Interviewer: The target is the nitrogenase-stabilizing/protective protein NifW from Hydrogenobacter, and the binder is an antibody Fv.

Target sequence: MGILEELQRLKDAEDFFDYFGIDYDERVVKPYRLHILKKFSLYVKEIFESQKELDDEKLRIMLKEGLKKAYETFLTSNPIKERVFKVHKDTMPLRDDGKKV

Starting design, VH and VL: VH: QVQLVQSGAEVKKPGASVKVSCKASGYKFKWYVLHWVRQAPGQGLEWMGETFVIFGVETYNEKFKGKATMTRDTSTSTAYMELSSLRSEDTAVYYCTILDLLRLDLRYWGQGTLVTVSS VL: DIVMTQTPLSLSVTPGQPASISCRSSQSLVSSNGVTLLEWYLQKPGQSPKLLIYKASNRASGVPDRFSGSGSGTDFTLKISRVEAEDVGVYYCFQKVQTPFTFGQGTKLEIK

Folding the sequences together gives this model.
């Protein structure tokens, strides 16, 4: 089964991270999943527009990197993350909205 | 192979709403971006926005935010565009078009849906 | 918004003669990956638009080789080496590098 067929069976944003084996912070992903998917969709468009044909292994590598970039770019701009590292250094989990409890 | 079949022509009064549908037949794959393009009578083409179907992510031309609402139903392979608070200047042919992300050299266009807004 | 300016807006051509349509963009159409996201469409009378050229210079599937696209950055040209009767319609350039995606005003091609 090709990677695109496998990916279209996934339901939630977290499933894409799990599929690619990308470590992620649920406190960032849960509240911002649509923003991350929006950014990822832009990388996916760029990948397909830049290549005429891709084998599944090359496509898997490029898609994984795209999702990783989407997450990491948003992570560095996320004021919640900065607040967690500088003000809230305890082990308290994020609330469902991704804000420090 | 892939066909885009749009809903039929609509005649509406100002202030009404209309929902145009676009069904993709002959294709089961969800890896495509569906665009909406309008053409007012005697005018050129104007891009309204897009839906990346597998993610359910929309990008609107700012001109149409608040006017157009794009949705999709992956189980029926149908995309929708609803136009609200219709005015006479919304009279146009509305096209859907699919990008096949697996084939960069192919485009699929619906036949167009004429929406006429008149008193 | 990226403004796409076509010249001429109308073109009358004798069958068998060449035609050339220019498209100029207000900003570069080269994406961050170095890909030029410029397309050409033909809308024949009474029909939906049809892709002719993608990535500035690649012919779409089924498009005759008398059509060619060229250009880079902000200046693009569609050429028809020998115009045929079925080539009549309105030609549009279109950018997909930055939302909102935008079309040129169109160039109507007629047979003289």
């Amino acid at each position: 089964m090709g990677i695109l067929e496998e990916l279209q069976r996934l339901k939630d944003a977290e499933d894409f991270f799990d599929y690619f084996g990308i470590d992620y912070d649920e406190r960032v992903v849960k509240p911002y999943r649509l923003h991350i998917l929006k950014k990822f969709s832009l990388y996916v468009k760029e990948i397909f527009e830049s290549q005429k044909e891709l084998d599944d292994e090359k496509l898997r590598i490029m898609l994984k990197e795209g999702l990783k970039k989407a997450y990491e770019t948003f992570l560095t701009s996320n004021p919640i993350k900065e607040r967690v590292f500088k003000v809230h250094k305890d082990t308290m989990p994020l609330r469902d909205d991704g804000k420090k409890v | 192979q892939v066909q885009l079949v749009q809903s039929g022509a609509e005649v509406k009064k100002p202030g009404a709403s209309v929902k145009v549908s676009c069904k993709a037949s002959g294709y089961k794959f969800k890896w495509y971006v569906l665009h909406w393009v309008r053409q007012a009578p005697g005018q050129g083409l104007e891009w309204m926005g897009e839906t990346f179907v597998i993610f359910g992510v929309e990008t609107y031309n700012e001109k149409f935010k608040g006017k157009a609402t794009m949705t999709r139903d992956t189980s029926t392979s149908t995309a929708y565009m609803e136009l609200s608070s219709l005015r006479s200047e919304d009279t146009a042919v509305y096209y859907c078009t699919i990008l096949d992300l697996l084939r960069l050299d192919l485009r699929y266009w619906g036949q167009g849906t004429l929406v006429t807004v008149s008193s | 918004d990226i403004v796409m300016t076509q010249t001429p807006l109308s073109l009358s051509v004798t069958p068998g003669q060449p035609a050339s349509i220019s498209c100029r963009s207000s900003q570069s159409l080269v994406s961050s990956n170095g890909v030029t996201l410029l397309e050409w469409y033909l809308q024949k009378p009474g029909q939906s638009p049809k892709l002719l050229i993608y990535k500035a210079s690649n012919r779409a599937s089924g498009v005759p080789d008398r059509f060619s696209g060229s250009g880079s950055g902000t200046d693009f040209t569609l050429k028809i080496s020998r115009v045929e009767a079925e080539d009549v319609g309105v030609y549009y350039c279109f950018q997909k590098v930055q939302t909102p995606f935008t079309f040129g005003q169109g160039t109507k091609l007629e047979i003289k």

Residues are numbered sequentially along each chain. The structures are computed, and whether a substitution helps, hurts or leaves binding alone is also a computational judgement, not a measurement. The first variant is VH T59N/L101P, made from the starting design. What is its expected binding relative to that design?

Designer: Likely much impaired, by prediction. In the starting design, VH T59 in CDR-H2 hydrogen-bonds to the target's K38, and VH L101 in CDR-H3 packs against the target's F48. The model finds no reliable placement for the variant, so there are no new contacts to read. Proline restricts a loop's backbone, which may contribute, but the two substitutions can't be separated here. The starting design remains the best design so far.

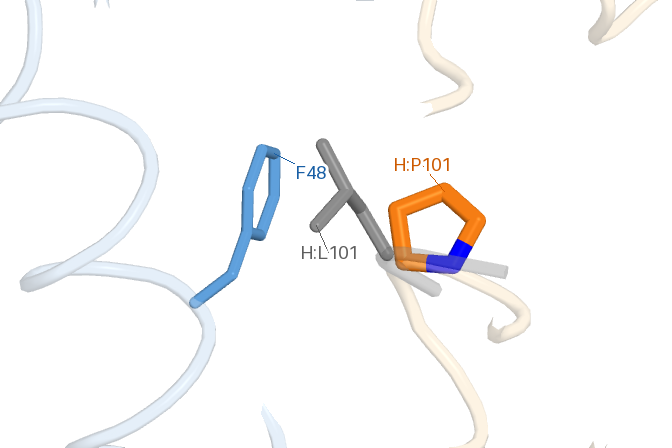
Close-up of VH L101P near the target's F48, with the old side chain in gray, the new one in orange and the target in blue. Here and below, any dashes link polar atoms that lie close in one sampled model; the text goes by what most predictions agree on, which may be fewer bonds.

Interviewer: Next is VH E50A, on the same starting design. Is this variant a weaker or stronger partner for the target?

Designer: Much weaker, it appears from the modelling. VH E50 sits in CDR-H2 and forms a salt bridge with the target's K45. Alanine has no charge and little bulk, so it can't replace that interaction, and the variant has no dependable pose. With only one substitution, the loss can be assigned to this position: the likely reason is that K45 is left without its acidic partner. The starting design stays in place.

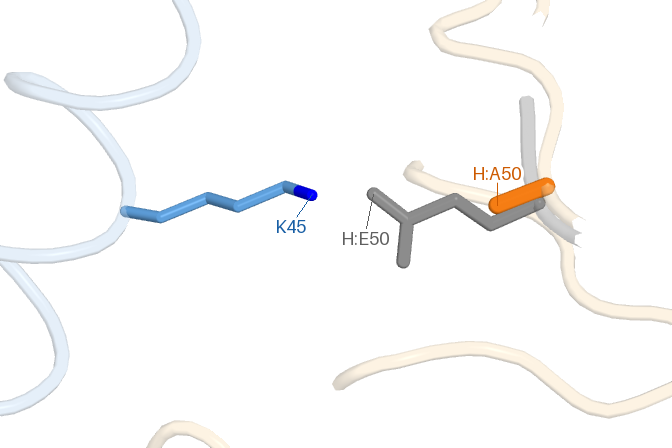
Close-up of VH E50A beside the target's K45, with the variant laid onto the earlier design's pose.

Interviewer: My colleague thinks the variant VH E50W/VL K55H binds more poorly than the best design so far. Is that so?

Designer: Yes, your colleague's view matches the prediction, and the drop is large. VH E50 again gives up its salt bridge with the target's K45, this time to a big, neutral tryptophan. VL K55, in CDR-L2, uses its side chain to hydrogen-bond to the backbone of the target's E49 and also packs on that residue. Histidine is shorter and usually carries less positive charge, so it may suit an acidic neighbor less well. The variant can't be placed with confidence, and the pair doesn't show how much K55H matters. Nothing is carried forward.

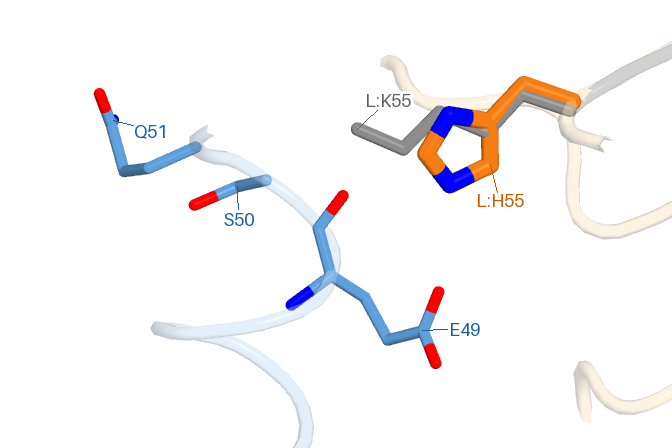
Close-up of VL K55H near the target's E49, S50 and Q51, with the variant laid onto the earlier design's pose.

Interviewer: We are deciding which designs to keep. Should VH E50I/I54V bind the target worse than the best design so far?

Designer: Yes, much worse, according to the predictions. Isoleucine at VH 50 is greasy and uncharged, so the salt bridge to the target's K45 has no replacement. VH I54, also in CDR-H2, packs on the target's Q8, and valine is a slightly smaller version of the same kind of side chain. No trustworthy pose emerges. Losing the charge is the likelier problem, since E50A fails similarly by itself, but I54V isn't tested alone. The starting design is still the one to beat.

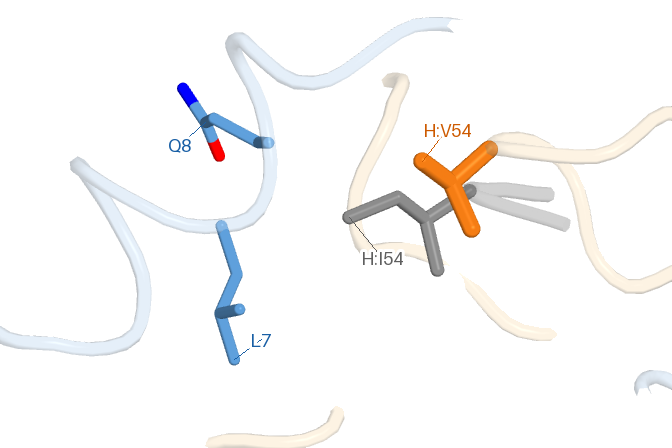
Close-up of VH I54V near the target's L7 and Q8, with the variant laid onto the earlier design's pose.

Interviewer: I'm deciding whether to order VH F29W/L102F. Does it bind better or worse than the best design so far?

Designer: Neither; the predicted binding is about the same. VH F29, in CDR-H1, packs on the target's Q8, while the tryptophan replacing it has no lasting contact with the target. VH L102, in CDR-H3, packs on the target's L4, and phenylalanine there reaches both L4 and F48. The pose also shifts. A contact gained at one position may offset one lost at the other, though that is only an inference. With no predicted advantage, the variant isn't adopted.

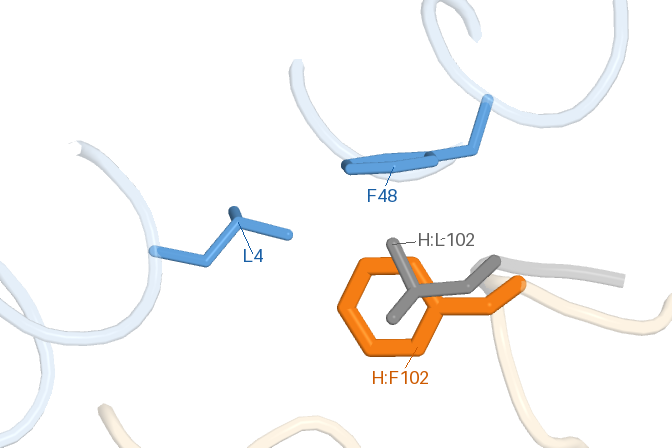
Close-up of VH L102F near the target's L4 and F48.

Interviewer: What is the expected outcome for VH I54L/L102F/VL L37I relative to the best design so far?

Designer: Likely impaired, on the computed ranking. VH L54 keeps the packing on the target's Q8 and adds F16, and VH F102 still packs on L4. VL L37, in CDR-L1, packs on the target's E49, but the isoleucine there only grazes it. The pose moves, and VH W31 loses its packing on the target's V44. Those losses may outweigh the extra contact with F16. Three substitutions arrive together, so none can be singled out. The starting design holds.

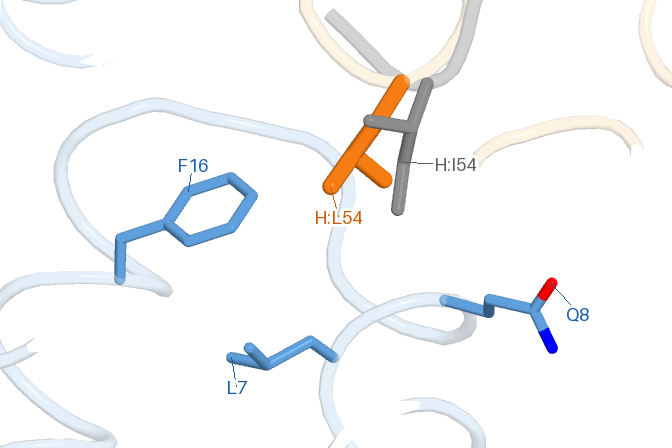
Close-up of VH I54L near the target's L7, Q8 and F16.

Interviewer: Now VH W31F/L101Y/L102E. Is it a weaker or stronger partner for the target?

Designer: Weaker, the model suggests. VH W31, in CDR-H1, hydrogen-bonds through its side chain to the backbone of the target's L4 and packs on L4, L7, V44 and F48. Phenylalanine keeps L4, V44 and F48 and picks up Q8, but loses L7 and the hydrogen bond. VH Y101 gains K45 and E49 while keeping F48, and VH E102 still packs on L4. The pose shifts, and VH I54 no longer packs on Q8. Phenylalanine has no polar group to replace tryptophan's hydrogen bond, a plausible part of the cost, but the three changes can't be untangled. The starting design remains the reference.

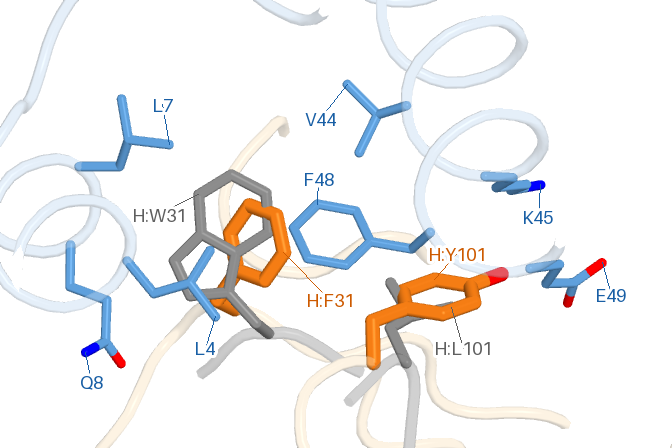
Close-up of VH W31F and L101Y near the target's L4, L7, Q8, V44, K45, F48 and E49.

Interviewer: A colleague expects VL V35I/L37W to bind more poorly than the best design so far. Do you agree?

Designer: Yes, the predictions agree with your colleague. Both positions are in CDR-L1. VL I35 packs on the target's S50 as V35 does, and VL W37 packs on E49 as L37 does. What changes is the pose, and VL K55 loses its packing on E49. Both new side chains are larger, so crowding may push the light chain out of its earlier arrangement. The pair leaves open which one matters more. Neither is kept.

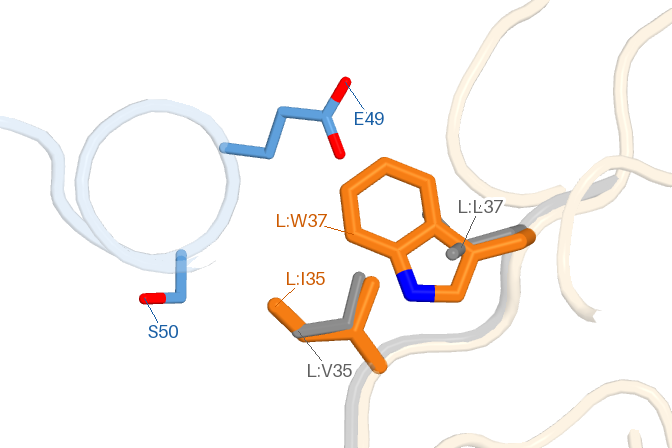
Close-up of VL V35I and L37W near the target's E49 and S50, with the old binder laid onto the new pose.

Interviewer: Should VH E50R/F52Y/L102I bind the target worse than the best design so far?

Designer: Yes, and by a wide margin, according to the modelling. Arginine at VH 50 puts a positive charge where the starting design has a glutamate paired with the target's positively charged K45, so repulsion is a reasonable suspicion. VH F52, in CDR-H2, packs on the target's S41, V44 and K45, and VH L102 packs on L4. No firm pose is available to show what the new side chains do, and the blame can't be divided among the three. The starting design carries on.

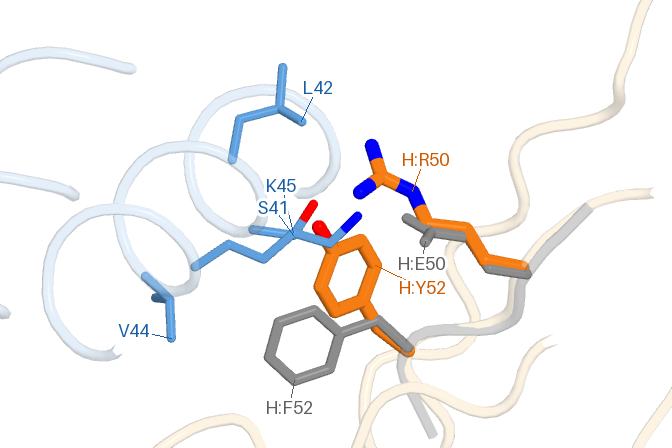
Close-up of VH F52Y and E50R near the target's S41, L42, V44 and K45, with the variant laid onto the earlier design's pose.

Interviewer: Next, VH K30L alone. Would you expect it to bind better or worse than the best design so far?

Designer: Better; predicted binding improves. VH K30, in CDR-H1, hydrogen-bonds through its side chain to the backbone of the target's Q8 and packs on that residue. Leucine gives up the side-chain hydrogen bond but keeps the packing. A likely explanation is that leucine can pack there without the cost of stripping water from a charged lysine. The starting design plus VH K30L becomes the best design so far.

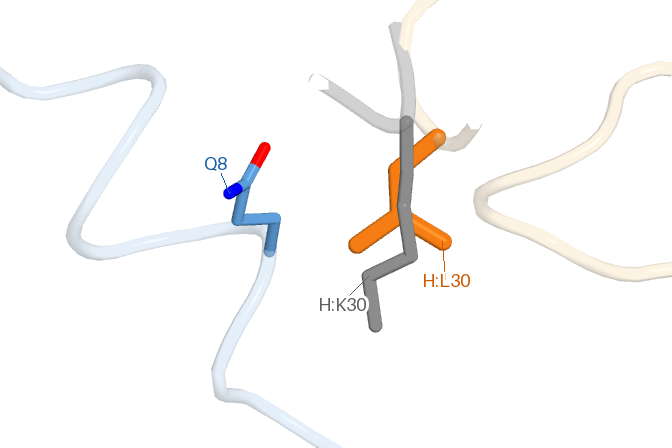
Close-up of VH K30L beside the target's Q8.

Interviewer: On that new background, what is the expected binding of VH F52Y?

Designer: Likely much impaired, by computation. The phenylalanine packs on the target's S41, V44 and K45, and tyrosine differs from it only by a hydroxyl group. The variant has no confident placement, so its contacts can't be compared. The added polar group may fit poorly in a packed spot, though the model doesn't show this directly. Here the substitution stands alone, so the predicted loss belongs to it. The K30L design stays as the best.

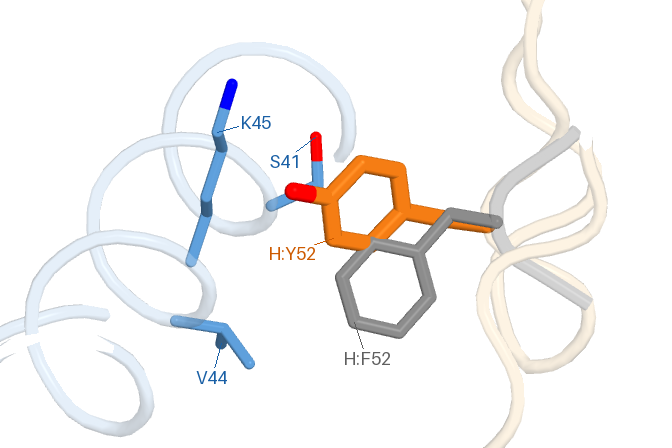
Close-up of VH F52Y near the target's S41, V44 and K45.

Interviewer: VH L101P returns, this time alone on the K30L design. Is it a weaker or stronger partner?

Designer: Weaker, it appears from the predictions. Proline still packs on the target's F48, so the local contact survives. The pose shifts, however: VH F55 loses F16, VH V57 loses L37, and VH E58 loses its backbone hydrogen bond to K38. VH F52 gains packing on F48. Proline's rigid ring may force the CDR-H3 loop into a shape that disturbs the CDR-H2 contacts. The K30L design is retained.

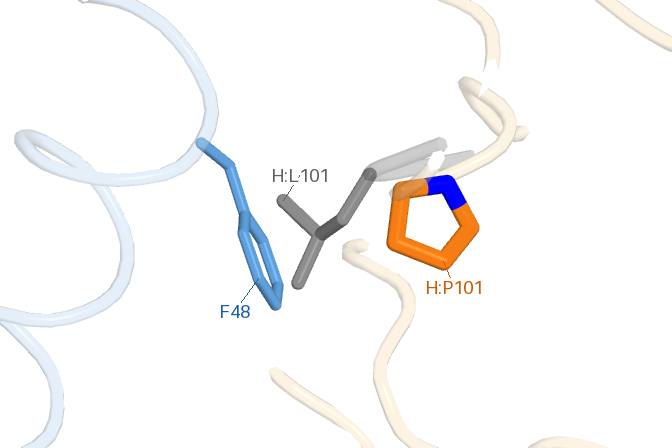
Close-up of VH L101P beside the target's F48.

Interviewer: Would VH I54L/L102R bind the target more poorly than the K30L design, as my colleague believes?

Designer: No, it is predicted to bind more strongly. VH L54 keeps the packing on the target's Q8. VH L102 packs on L4 and F48 in the K30L design, while arginine keeps only L4. VH W31 also loses F48, and VL K96, in CDR-L3, loses its salt bridge with E49. The listed contacts therefore don't explain the gain. Arginine's positive charge may suit the nearby acidic E5, but no salt bridge to it is modelled here. The two substitutions share the credit, and both join K30L in the best design so far.

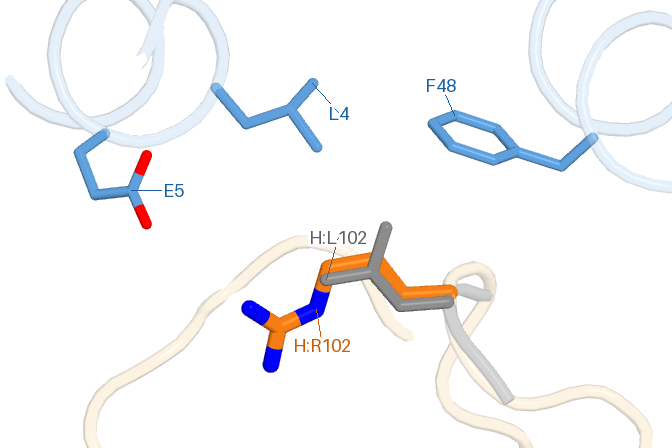
Close-up of VH L102R near the target's L4, E5 and F48.

Interviewer: From there, should VH F29N/VL N33S/T99V bind worse than the best design so far?

Designer: No, it should bind better, on the modelled evidence. VH F29 packs on the target's L4, whereas asparagine makes only marginal contact with Q8. VL N33, in CDR-L1, makes little contact with E46 and S50; serine there packs on E46 and hydrogen-bonds to it through its own backbone. VL S32 also hydrogen-bonds to E46, VH W31 regains F48, and VH L101 adds K45. VL 99, in CDR-L3, has no lasting target contact before or after. The firmer hold on E46 may help, but the three changes aren't separated. All are carried forward.

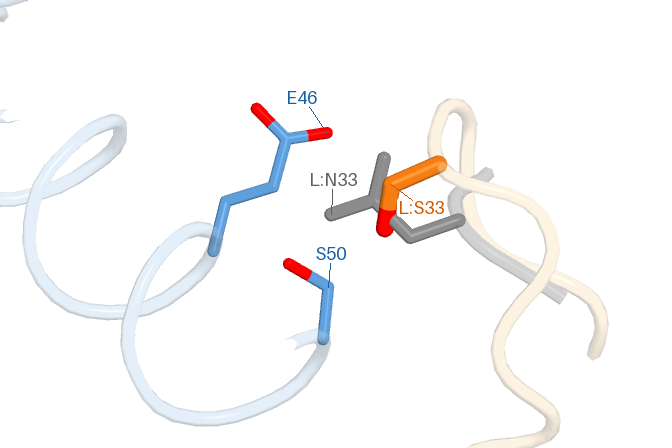
Close-up of VL N33S near the target's E46 and S50.

Interviewer: I'm weighing up VH K28T/E58T. Is it better or worse than the best design so far?

Designer: Neither; it is expected to bind about equally well. VH K28, in CDR-H1, brushes Q8, and threonine does the same. VH E58, in CDR-H2, hydrogen-bonds to the target's K38 through its backbone, and T58 keeps that bond. Because the backbone makes it, a change of side chain can plausibly be tolerated. The pose does shift, and VH L104 loses its packing on E49. The variant isn't adopted.

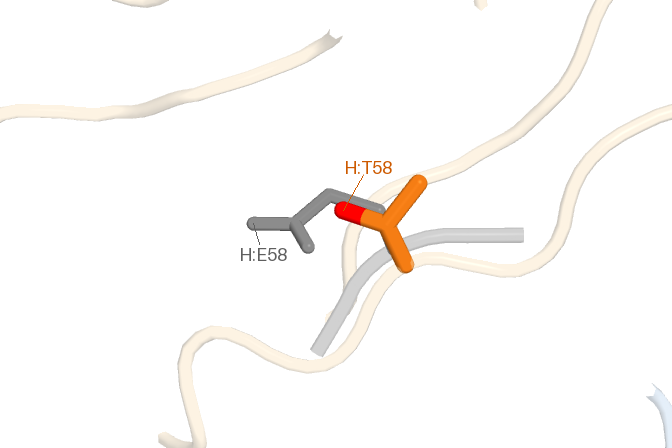
Close-up of VH E58T, with no target residue close enough to be drawn.

Interviewer: And VH F55H, relative to the same best design?

Designer: Likely impaired, by prediction. VH F55, in CDR-H2, packs on the target's F16, L37, F40, S41 and V44. Histidine keeps F16, L37 and F40 and hydrogen-bonds to S41, but loses V44. Elsewhere, VH L54 gains F16 and VH R102 gains a salt bridge with E5, while VH F52 loses K45, VH E58 loses its backbone bond to K38, and VH L101 loses K45. A smaller, more polar ring probably suits this largely greasy pocket less well. The substitution is dropped.

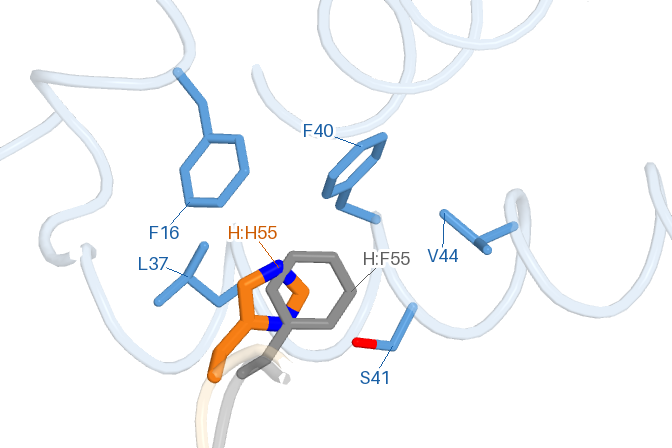
Close-up of VH F55H near the target's F16, L37, F40, S41 and V44.

Interviewer: Which design is the overall best, then?

Designer: It is the starting design with VH F29N/K30L/I54L/L102R and VL N33S/T99V. It is predicted to bind far better than the start, with a confident modelled interface.

Final design, VH and VL: VH: QVQLVQSGAEVKKPGASVKVSCKASGYKNLWYVLHWVRQAPGQGLEWMGETFVLFGVETYNEKFKGKATMTRDTSTSTAYMELSSLRSEDTAVYYCTILDLRRLDLRYWGQGTLVTVSS VL: DIVMTQTPLSLSVTPGQPASISCRSSQSLVSSSGVTLLEWYLQKPGQSPKLLIYKASNRASGVPDRFSGSGSGTDFTLKISRVEAEDVGVYYCFQKVQVPFTFGQGTKLEIK

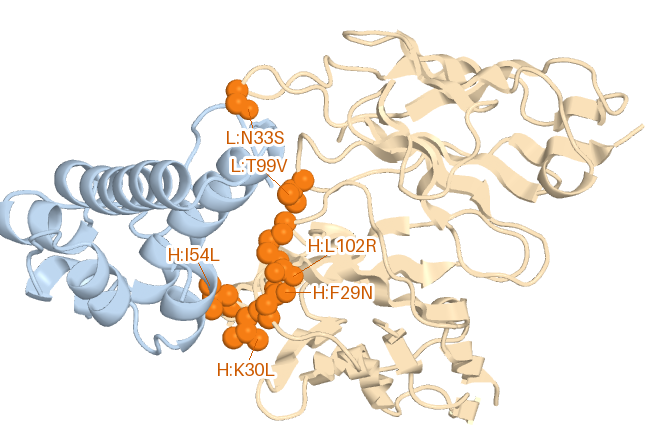
The whole final complex, with the target in pale blue, the binder in pale orange and the side chains that differ from the start as orange spheres.

Interviewer: What does this target want from a binder?

Designer: The predictions favor an acidic residue at VH 50, facing the target's K45. Alanine alone fails there, and every variant that replaces this glutamate ranks far worse. They also favor phenylalanine at VH 52 and VH 55, against the patch around F16, L37, F40, S41 and V44. Tyrosine at 52 and histidine at 55 each cost binding when tested alone.

At VH 30, a greasy leucine against Q8 is preferred to lysine. At VH 101, leucine is favored and proline is best avoided. Tryptophan at VH 31 looks valuable for L4 and its neighbors, but its replacement is tested only alongside other changes. The same doubt applies to leucine at VH 54 and arginine at VH 102, which arrive together in a predicted gain.

On the light chain, the target's E46 and E49 appear to welcome hydrogen bonds from CDR-L1 and the lysines at VL 55 and 96. Changes at VL 37 appear only in weaker variants, always in company, so keeping leucine is the cautious choice. At VH 58 the contact comes from the backbone, which leaves more freedom in the side chain.